# Designing a nanobody against 4-phosphopantetheinyl transferase

The target is 4-phosphopantetheinyl transferase from Glaciihabitans.

Target sequence: MARTLQPADRAEALAALSAHEQGRLDATPRHKQDDFLAGRLLLRRLVTELTGDADVEIVAKCPDCGGPHGQPTVPDSTVWLSLSHGVDAVVAAASLEGRVGVDVERLDQPEALEAIRSLTGEATTQRWTRVEAILKADGRGLRVDPSQVVIEGDTGWVRGEATRYALEERELAPGLRASLAAEF

Starting nanobody, numbered straight along the chain like the target: QVQLQESGGGLVQAGDSLRLSCAASGRTIGAFNMGWFRQAPGKEREFVAGIEGISGRTHYADFVKGRFTISRDNVKNTVYLQMNSLKPEDTAVYYCAAGMDWIEGYDPEEYIYWGQGTQVTVSS

Backbone model:
């Protein structure tokens, strides 16, 4: 079921879209449009809270090819962003201190657990959301094989990289878990 | 890197069914968002069906409603498109694509890895 925004939040999100973002919204089926808008609304609110700038453009430019499949960024800004959509949740993070990544999943279904085991060798929701948060903070996402992520206690990193991430987790609802990876 | 290879296209009559396959290699695709797109002569590539990463939730273009089903087999590392009740308007080259799990998945430019395509021709 697609997310439904309250009318005032929907209006705020719509009013803030860039022309590029409007194009992405227009390509999105009607019943999924509120999911897109919720993500943008959260990111803008976080950026405004951190920087005081209410007039920002969020883009998703791929650093490799320039296409619109990258993670969200604010051009000419030092703010780091991450966004994740779950079944009935959207989670966003922003930081001026370094890279961040978030992931939220409802992973109490056998098929999801099987997929996680095949990718990571371990079939737990906590493991997957932590791995994914780290890969999003890294910025390359699934271009990096999830098996290259090392986790020790509440610290994680991509094998061969110097950067370290502090991990935090939260159960948002039964079976719905979110992980945050933050560079330190 | 992910390599994608479509198969299963062909020439069929209106009302027939076809099952397209997209075999992936290089990486396990169970976390990627996967999509099927099609391109008829003189037209732009358009979204047909998508399946979200770990969640497995499926999405379809409005013209597909009820006729096509996307599915995934993580053991075989393969995505399928079951196409039923085919119409001449479905004639196109069908492409499989993979993208990051953070994409919305409806615009071809969001996808990173593409197959070469398989021709589906539906005669009246």
């Amino acid at each position: 079921m697609a997310r439904t925004l309250q009318p005032a939040d929907r209006a705020e999100a719509l009013a803030a879209l860039s022309a590029h973002e409007q194009g992405r919204l227009d390509a999105t089926p009607r019943h999924k449009q509120d999911d897109f808008l919720a993500g943008r609304l959260l990111l803008r609110r976080l950026v405004t809270e951190l920087t005081g700038d209410a007039d920002v453009e969020i883009v998703a430019k791929c650093p490799d090819c320039g296409g619109p499949h990258g993670q969200p960024t604010v051009p000419d800004s030092t703010v780091w962003l991450s966004l994740s959509h779950g079944v009935d949740a959207v989670v966003a993070a922003a930081s001026l201190e370094g890279r961040v990544g978030v992931d939220v999943e409802r992973l109490d279904q056998p098929e999801a657990l099987e997929a996680i085991r095949s990718l990571t060798g371990e079939a737990t929701t906590q493991r997957w959301t932590r791995v994914e948060a780290i890969l999003k903070a890294d910025g390359r996402g699934l271009r990096v094989d999830p098996s290259q992520v090392v986790i020790e206690g509440d610290t994680g990193w991509v094998r061969g990289e110097a950067t370290r991430y502090a991990l935090e987790e939260r159960e948002l609802a039964p079976g719905l878990r979110a992980s945050l990876a933050a560079e330190f | 890197q992910v390599q994608l290879q479509e198969s299963g296209g062909g020439l069929v009559q209106a009302g027939d069914s076809l099952r397209l396959s997209c075999a992936a290699s290089g990486r396990t695709i169970g976390a990627f968002n996967m999509g099927w797109f099609r391109q008829a002569p003189g037209k732009e590539r358009e979204f047909v069906a998508g399946i979200e990463g770990i969640s497995g939730r499926t999405h379809y273009a409005d013209f597909v409603k009820g006729r096509f089903t996307i599915s995934r087999d993580n053991v075989k590392n393969t995505v399928y498109l079951q196409m039923n009740s085919l119409k001449p308007e479905d004639t196109a080259v069908y492409y499989c694509a993979a993208g990051m799990d953070w994409i919305e998945g409806y615009d071809p430019e969001e996808y990173i890895y593409w197959g070469q395509g398989t021709q589906v021709t539906v005669s009246s």

Every structure and every outcome below is a model's computed view of the interface; nothing here is measured in a lab.

## Step 1: p.Thr28Asn/p.Ser55Tyr

Q: The starting design is the first incumbent. With respect to the target, would you kindly let me know whether the p.Thr28Asn/p.Ser55Tyr variant, edited in CDR1 and CDR2, is predicted to be an improvement on it?

A: Yes, a predicted improvement, and both edits carry forward. Binder Ser55 has only slight contact with target Gln109, whereas Tyr55 packs against Glu105, Gln109, Ala112, Thr125 and Trp128. Residue 28 keeps its contact with Leu119 either way. The larger aromatic surface at 55 probably helps, though the edits are not tested apart.

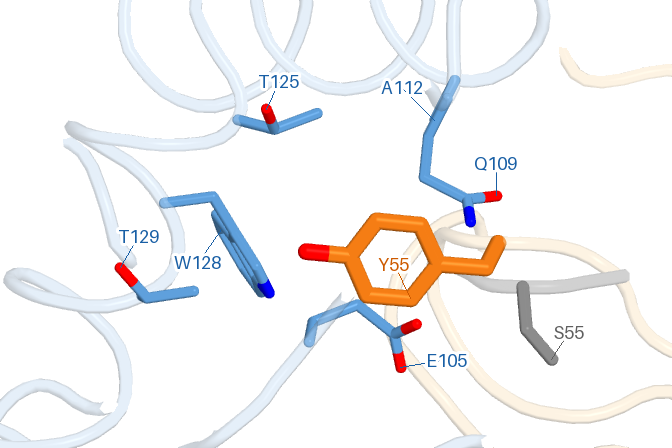
Close-up of p.Ser55Tyr, with the old side chain in gray, the new one in orange and target residues, including Glu105, Gln109, Ala112 and Trp128, in blue. Dashes in these pictures mark polar contacts in a single prediction; the text follows the consensus of the predictions, so the two can differ.

## Step 2: p.Asp101Ala/p.Glu109Gln

Q: Classify the predicted effect of p.Asp101Ala/p.Glu109Gln, both in CDR3, on interface affinity: enhancing, neutral or detrimental?

A: Detrimental, by a large predicted margin; the incumbent stays. Binder Glu109 has a salt bridge with target Arg24, a hydrogen bond to His20 and a backbone hydrogen bond to His69. Gln109 keeps the His20 bond and the contact with Pro68 but loses the other two. Ala101 gives up contact with Leu142, while also removing a negative charge near Glu132. Losing the charge at 109 is a likely part of the cost.

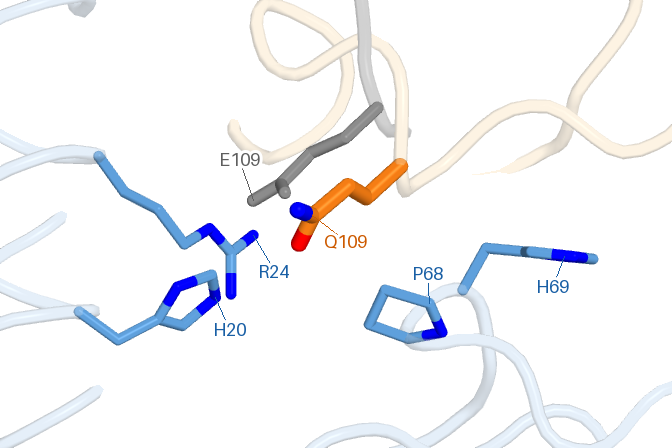
Close-up of p.Glu109Gln beside target residues His20, Arg24, Pro68 and His69.

## Step 3: p.Asp107Gln/p.Glu109His

Q: Does the p.Asp107Gln/p.Glu109His variant, again in CDR3, show enhanced predicted affinity over the incumbent?

A: No, diminished in the prediction, so neither edit is kept. His109 still touches target Pro68 and retains the backbone hydrogen bond to His69, but the salt bridge with Arg24 and the contacts with His20 are gone. Gln107 lies against Arg24 and Ala27 just as Asp107 does. Both edits remove an acid near Arg24, which may be why the pair suffers; their shares can't be separated.

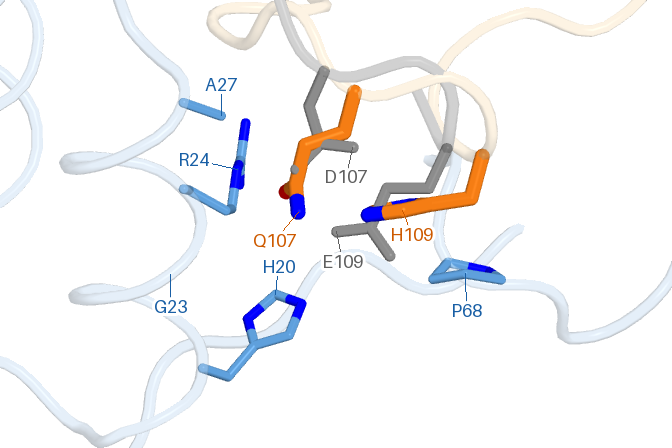
Close-up of p.Asp107Gln/p.Glu109His near target residues His20, Arg24, Ala27 and Pro68.

## Step 4: p.Asn28Val/p.Tyr106Asp

Q: Kindly let me know what you would expect p.Asn28Val in CDR1 and p.Tyr106Asp in CDR3 to do to the strength of binding, if anything.

A: Probably weaken it, and the predicted drop is large. The incumbent is unchanged. Binder Tyr106 packs against target Thr28, Pro29 and Lys32. Asp106 gains a salt bridge with Lys32 but loses Thr28 and Pro29, and Val28 has little left of the Leu119 contact. The new charge pair apparently doesn't repay the lost aromatic packing, though Val28 may share the blame.

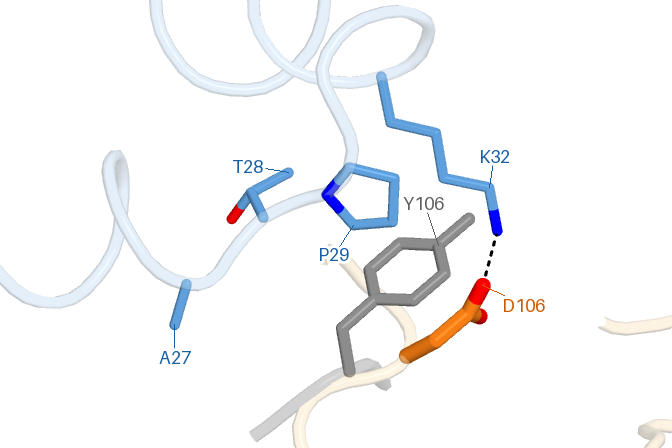
Close-up of p.Tyr106Asp with target residues Thr28, Pro29 and Lys32.

## Step 5: p.Glu109Asp/p.Tyr111Thr

Q: With respect to the target, would you kindly let me know whether the p.Glu109Asp/p.Tyr111Thr variant, edited in CDR3, is predicted to be an improvement on the incumbent?

A: No, a predicted step backward, and the incumbent holds. Asp109 keeps the salt bridge with target Arg24 and adds a backbone hydrogen bond to Gly70, yet loses His20 and Pro68. Thr111 gains a backbone hydrogen bond to His69. The whole pose also shifts, which clouds the comparison. Asp is shorter than Glu, so reduced reach is a plausible factor.

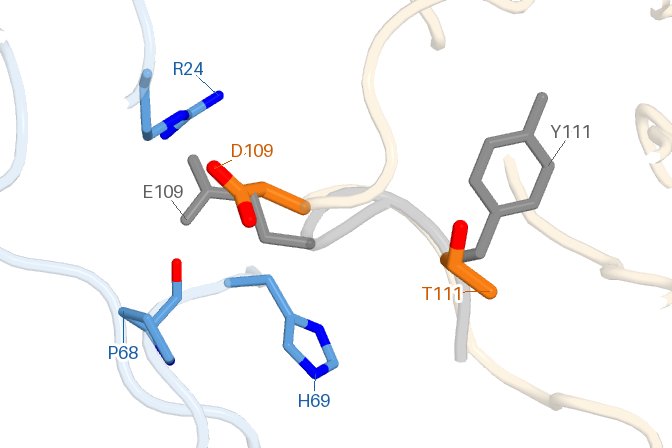
Close-up of p.Glu109Asp/p.Tyr111Thr near target residues Arg24, Pro68 and His69, with the old binder laid onto the new pose.

## Step 6: p.Phe32Tyr/p.Tyr106Phe

Q: Classify the predicted effect of p.Phe32Tyr in CDR1 with p.Tyr106Phe in CDR3 on interface affinity: enhancing, neutral or detrimental?

A: Neutral, as predicted, so the incumbent is retained. One edit adds a hydroxyl and the other removes one. Residue 32 still packs against target Leu142, and residue 106 still covers Thr28, Pro29 and Lys32. With both aromatic rings preserved, a level result is unsurprising.

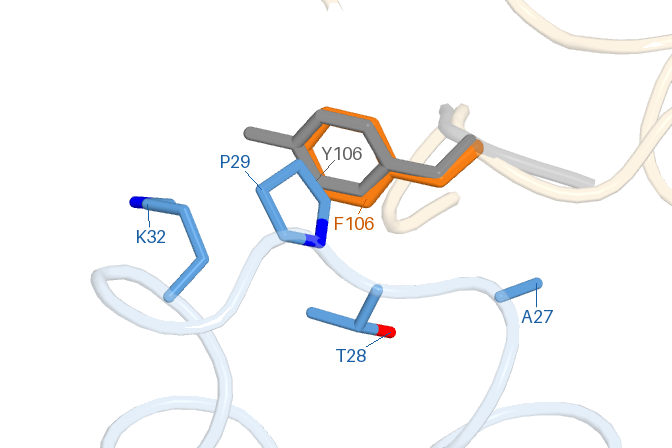
Close-up of p.Tyr106Phe against target residues Thr28, Pro29 and Lys32.

## Step 7: p.Ile54Arg/p.Glu104Leu

Q: Does the p.Ile54Arg/p.Glu104Leu variant, with edits in CDR2 and CDR3, show enhanced predicted affinity over the incumbent?

A: No, strongly diminished in the prediction; neither edit stays. Arg54 forms salt bridges with target Asp103 and Glu105, but drops Ala115 and Ile116, and neighboring binder Tyr55 loses Trp128. Leu104 keeps its contact with Phe36 and adds Lys32. Putting a charged side chain where Ile54 meets nonpolar residues is a likely cost, though Leu104 could contribute.

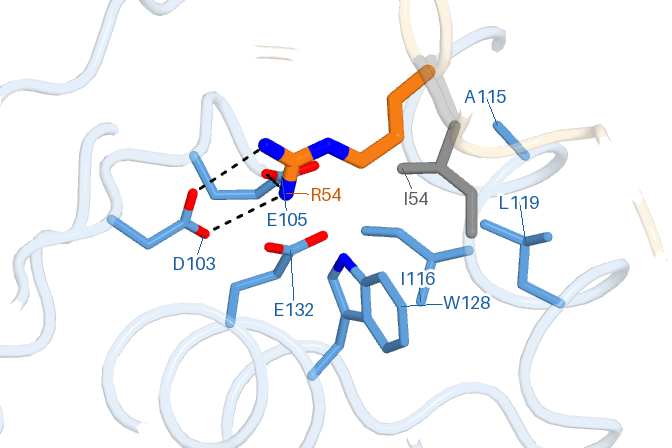
Close-up of p.Ile54Arg near target residues Asp103, Glu105, Ala115, Ile116 and Trp128.

## Step 8: p.Arg27Ile/p.Glu110Trp

Q: Kindly let me know what you would expect p.Arg27Ile in CDR1 and p.Glu110Trp in CDR3 to do to the strength of binding, if anything.

A: Probably weaken it, with a large predicted loss, so the incumbent stays. Binder Arg27 has a hydrogen bond to the backbone of target Leu142 and a salt bridge with Asp145; Ile27 has no steady contact. Trp110 touches Arg24, Pro68 and His69 but can't keep Glu110's salt bridge with Arg24. Losing charge at both positions probably hurts, though the pose moves too.

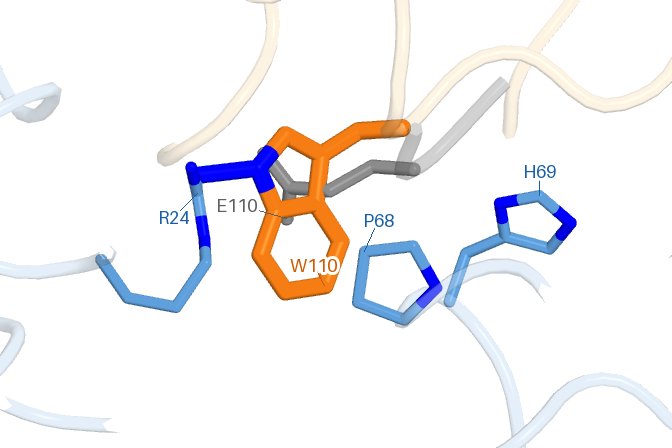
Close-up of p.Glu110Trp with target residues Arg24, Pro68 and His69.

## Step 9: p.Gly30Ala/p.Ile112Glu

Q: With respect to the target, would you kindly let me know whether the p.Gly30Ala/p.Ile112Glu variant, edited in CDR1 and CDR3, is predicted to be an improvement on the incumbent?

A: Yes, a predicted improvement. Both edits join the incumbent. Glu112 keeps the contact with target His69 and gains a salt bridge with Arg143. Ala30 packs against Ala115 and Leu119, where Gly30 has only marginal contact. Binder Ala31 and Phe32 lose Leu142 in exchange. The acid facing Arg143 is a sensible reason for the gain, but Ala30 may matter as well.

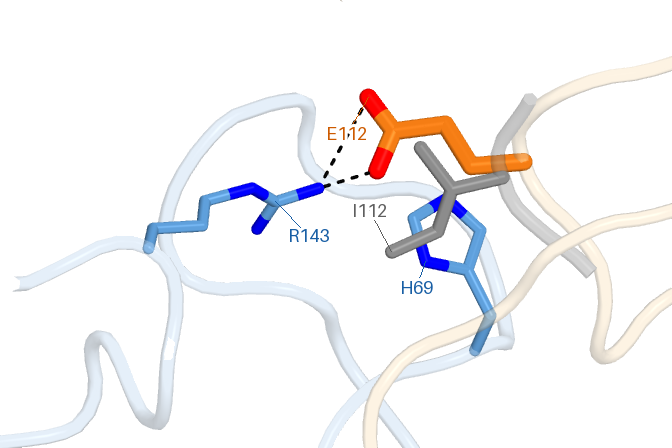
Close-up of p.Ile112Glu beside target residues His69 and Arg143.

## Step 10: p.Gly53Lys/p.Tyr106Val

Q: Classify the predicted effect of p.Gly53Lys in CDR2 with p.Tyr106Val in CDR3 on interface affinity: enhancing, neutral or detrimental?

A: Detrimental, with a large predicted drop, and the incumbent remains. Val106 holds on to target Pro29 and touches Ala27, but loses Thr28 and Lys32. Lys53 gains contact with Leu142. Val is smaller than Tyr and has no ring, a probable weakness at 106; the part played by Lys53 is unknown.

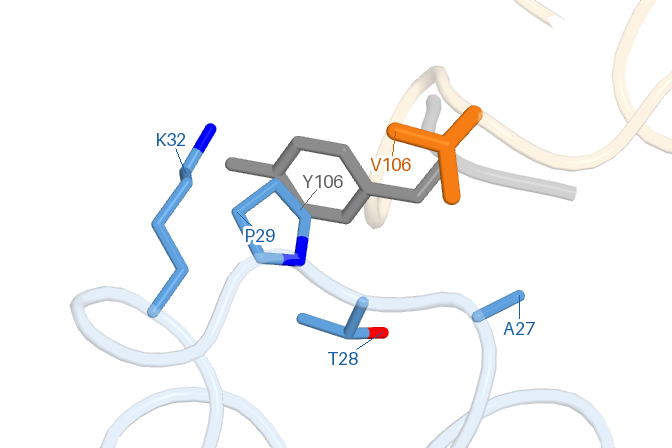
Close-up of p.Tyr106Val near target residues Ala27, Thr28, Pro29 and Lys32.

## Step 11: p.Ile54Val/p.Asp107Gly

Q: Does the p.Ile54Val/p.Asp107Gly variant, with edits in CDR2 and CDR3, show enhanced predicted affinity over the incumbent?

A: No, comparable in the prediction, so neither edit is adopted. Val54 keeps target Ile116 and Trp128 and gains Ala115, while losing Leu119 and Leu142. Gly107 gives up both the packing and the salt bridge that Asp107 has with Arg24. The contacts alone don't explain why that loss goes unpunished.

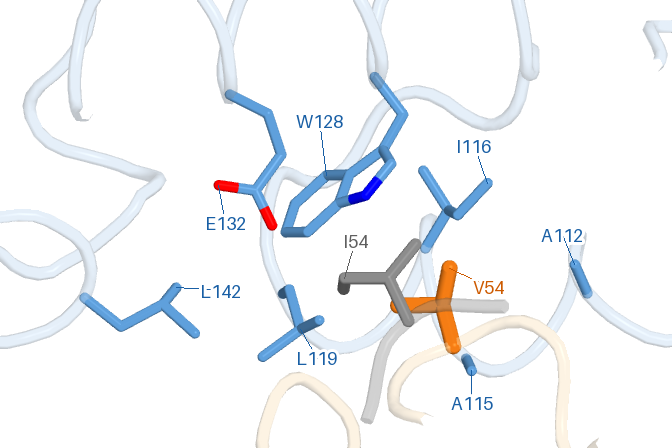
Close-up of p.Ile54Val among target residues Ala115, Ile116, Leu119, Trp128 and Leu142.

## Step 12: p.Ile54Val/p.Tyr106Arg

Q: Kindly let me know what you would expect p.Ile54Val in CDR2 and p.Tyr106Arg in CDR3 to do to the strength of binding, if anything.

A: Probably weaken it, and by a large predicted amount; the incumbent stands. Arg106 keeps target Pro29 but loses Thr28 and Lys32, and the pose shifts. Val54 still meets Ile116 and Trp128. Since Val54 is part of a level result in the previous step, suspicion falls on Arg106, whose positive charge is a poor match for nearby Lys32.

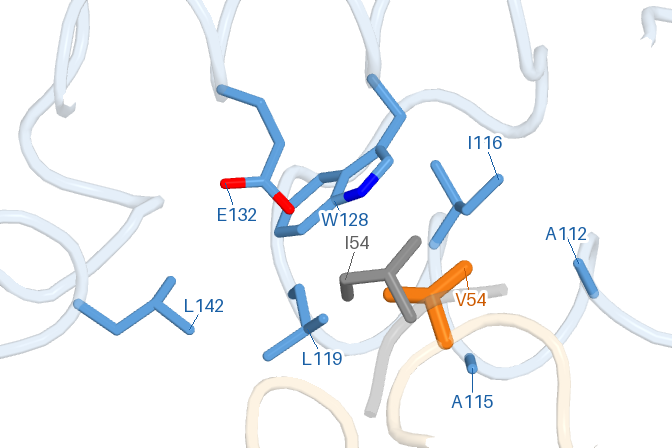
Close-up of p.Ile54Val, from the variant that also carries p.Tyr106Arg, near target residues Ile116, Leu119, Trp128 and Leu142.

## Step 13: p.Ala30Gln/p.Glu109Ala

Q: With respect to the target, would you kindly let me know whether the p.Ala30Gln/p.Glu109Ala variant, edited in CDR1 and CDR3, is predicted to be an improvement on the incumbent?

A: No, a large predicted step backward, so the incumbent is untouched. Gln30 keeps target Ala115 and Leu119 and adds a hydrogen bond to Ser118. Ala109, however, loses the salt bridge with Arg24 and the hydrogen bond to His20, leaving only faint contact with Pro68 and His69. The missing acid at 109 is the likelier cause, although Gln30 isn't cleared.

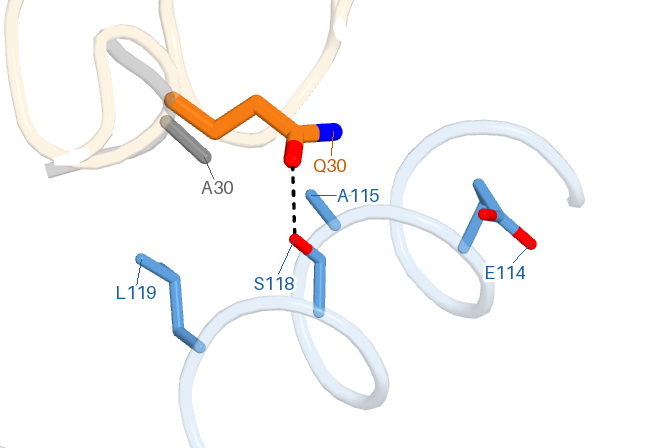
Close-up of p.Ala30Gln with target residues Ala115, Ser118 and Leu119.

## Step 14: p.Ile54Thr/p.Tyr55Leu

Q: Classify the predicted effect of p.Ile54Thr/p.Tyr55Leu, neighbors in CDR2, on interface affinity: enhancing, neutral or detrimental?

A: Detrimental, according to the prediction, and the incumbent stays. Thr54 keeps target Trp128 but loses Ile116, Leu119 and Leu142. Leu55 loses Trp128 and the hydrogen bond to Asp103, retaining Glu105 and gaining Ala112. A smaller, more polar residue at 54 and a missing ring at 55 could each contribute.

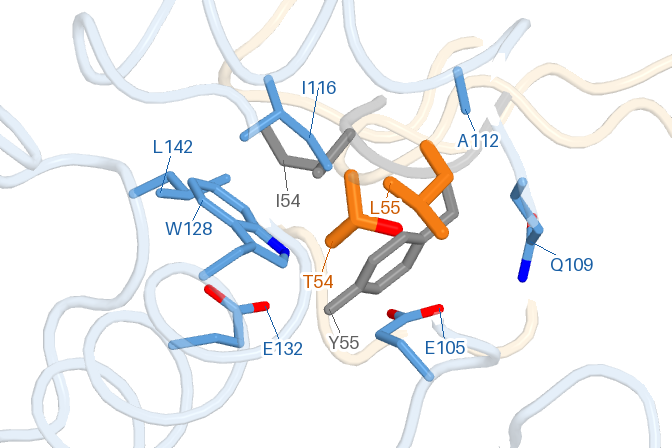
Close-up of p.Ile54Thr/p.Tyr55Leu near target residues Glu105, Ala112, Ile116, Trp128 and Leu142.

## Step 15: p.Asn28Asp/p.Glu112Tyr

Q: Does the p.Asn28Asp/p.Glu112Tyr variant, with edits in CDR1 and CDR3, show enhanced predicted affinity over the incumbent?

A: No, greatly diminished in the prediction; both edits are dropped. Binder Asn28 hydrogen-bonds to target Ser118, including its backbone, and Asp28 loses those bonds while keeping Leu119. Tyr112 still packs against His69 but has no salt bridge with Arg143. Loss of the acid at 112 is one plausible cause, and the change at 28 is another.

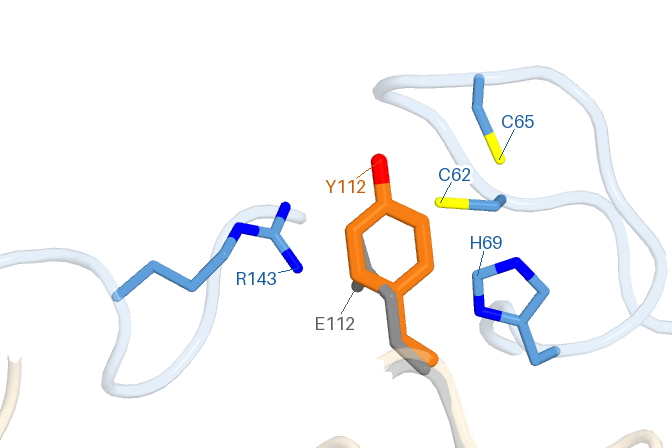
Close-up of p.Glu112Tyr beside target residues His69 and Arg143.

## Step 16: p.Tyr55Pro/p.Tyr106His

Q: Kindly let me know what you would expect p.Tyr55Pro in CDR2 and p.Tyr106His in CDR3 to do to the strength of binding, if anything.

A: Probably weaken it, by prediction, so the incumbent remains. Pro55 loses target Asp103 and Trp128 and keeps only slight contact around Glu105, Gln109 and Ala112. His106 keeps Pro29 but not Thr28 or Lys32. Both replacements are smaller than Tyr, which may explain the thinner contact, though the pose shifts as well.

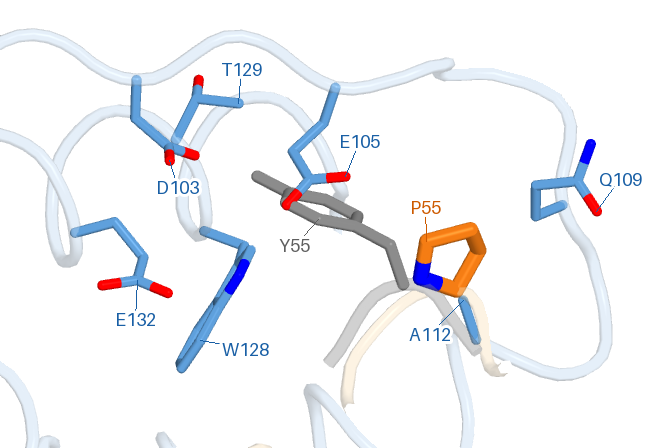
Close-up of p.Tyr55Pro near target residues Asp103, Glu105, Ala112 and Trp128.

## Step 17: p.His59Thr/p.Tyr106Phe

Q: With respect to the target, would you kindly let me know whether the p.His59Thr/p.Tyr106Phe variant, edited in CDR2 and CDR3, is predicted to be an improvement on the incumbent?

A: Yes, a predicted improvement, and both edits enter the incumbent. Phe106 keeps the packing on target Thr28, Pro29 and Lys32, while Thr59 makes fuller contact with Lys32 than His59 does. Replacing His59 may ease any positive charge near Lys32, but that is only a possibility, and the pair is not separated.

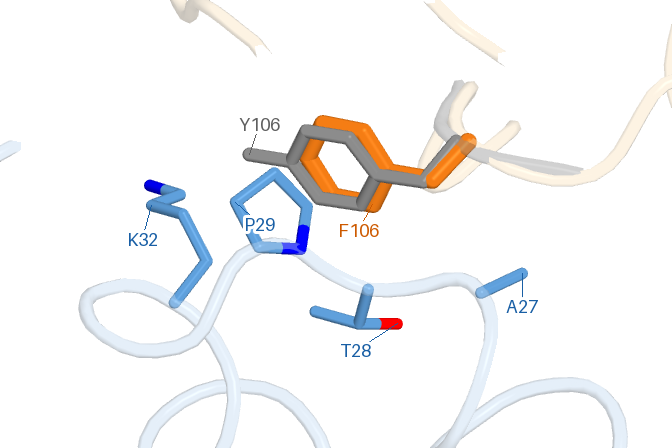
Close-up of p.Tyr106Phe, from the variant that also carries p.His59Thr, with target residues Thr28, Pro29 and Lys32.

## Step 18: p.Gly53Asp/p.Asp107Ser

Q: Classify the predicted effect of p.Gly53Asp in CDR2 with p.Asp107Ser in CDR3 on interface affinity: enhancing, neutral or detrimental?

A: Detrimental, in the prediction, and neither edit is kept. Ser107 loses the salt bridge with target Arg24, and Asp53 finds no steady contact. Yet Gly107 loses the same bridge in a variant predicted level with its incumbent, so the contacts don't settle which edit is responsible here.

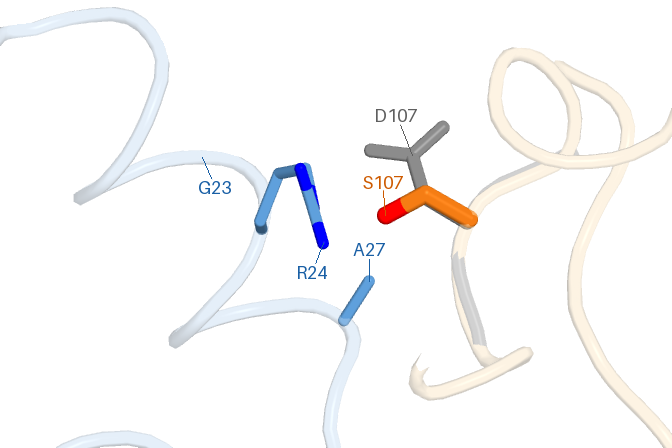
Close-up of p.Asp107Ser near target residues Arg24 and Ala27.

## The final design

The best design overall is the incumbent from step 17, predicted to be far better than the start. It carries p.Thr28Asn/p.Gly30Ala/p.Ser55Tyr/p.His59Thr/p.Tyr106Phe/p.Ile112Glu.

Final sequence: QVQLQESGGGLVQAGDSLRLSCAASGRNIAAFNMGWFRQAPGKEREFVAGIEGIYGRTTYADFVKGRFTISRDNVKNTVYLQMNSLKPEDTAVYYCAAGMDWIEGFDPEEYEYWGQGTQVTVSS

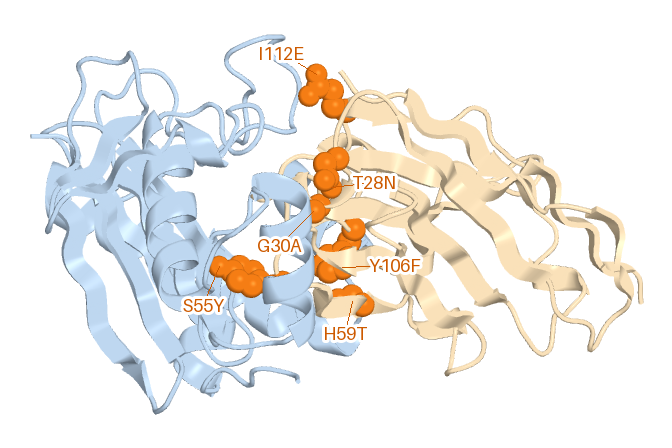
The whole final complex, with the target in pale blue, the binder in pale orange and the side chains that differ from the start as orange spheres.

## What this target wants from a binder

The predictions favor acids in CDR3 facing the target's basic residues. Glu109, which meets Arg24 and His20, is the steadiest case: Gln, His, Asp and Ala all fare worse there, though always beside a second edit. Glu112 suits Arg143, and Glu110 pairs with Arg24. Asp107 is less certain, since Gly is tolerated once while Gln and Ser appear in weaker variants.

At 106, the predictions favor an aromatic ring, Tyr or Phe, over Thr28, Pro29 and Lys32; Asp, Val, Arg and His all sit in losing pairs. In CDR2, they favor Tyr55 near Glu105 and Trp128, and a nonpolar residue at 54, where Ile is kept, Val passes once, and Arg and Thr do poorly.

Support is thinner in CDR1, where Arg27, Asn28 and Ala30 look worth keeping. Best avoided are trading the acid at 109, shrinking or charging residue 106, and placing charge at 54. Because every step changes two residues, these remain leanings of the model, not isolated effects.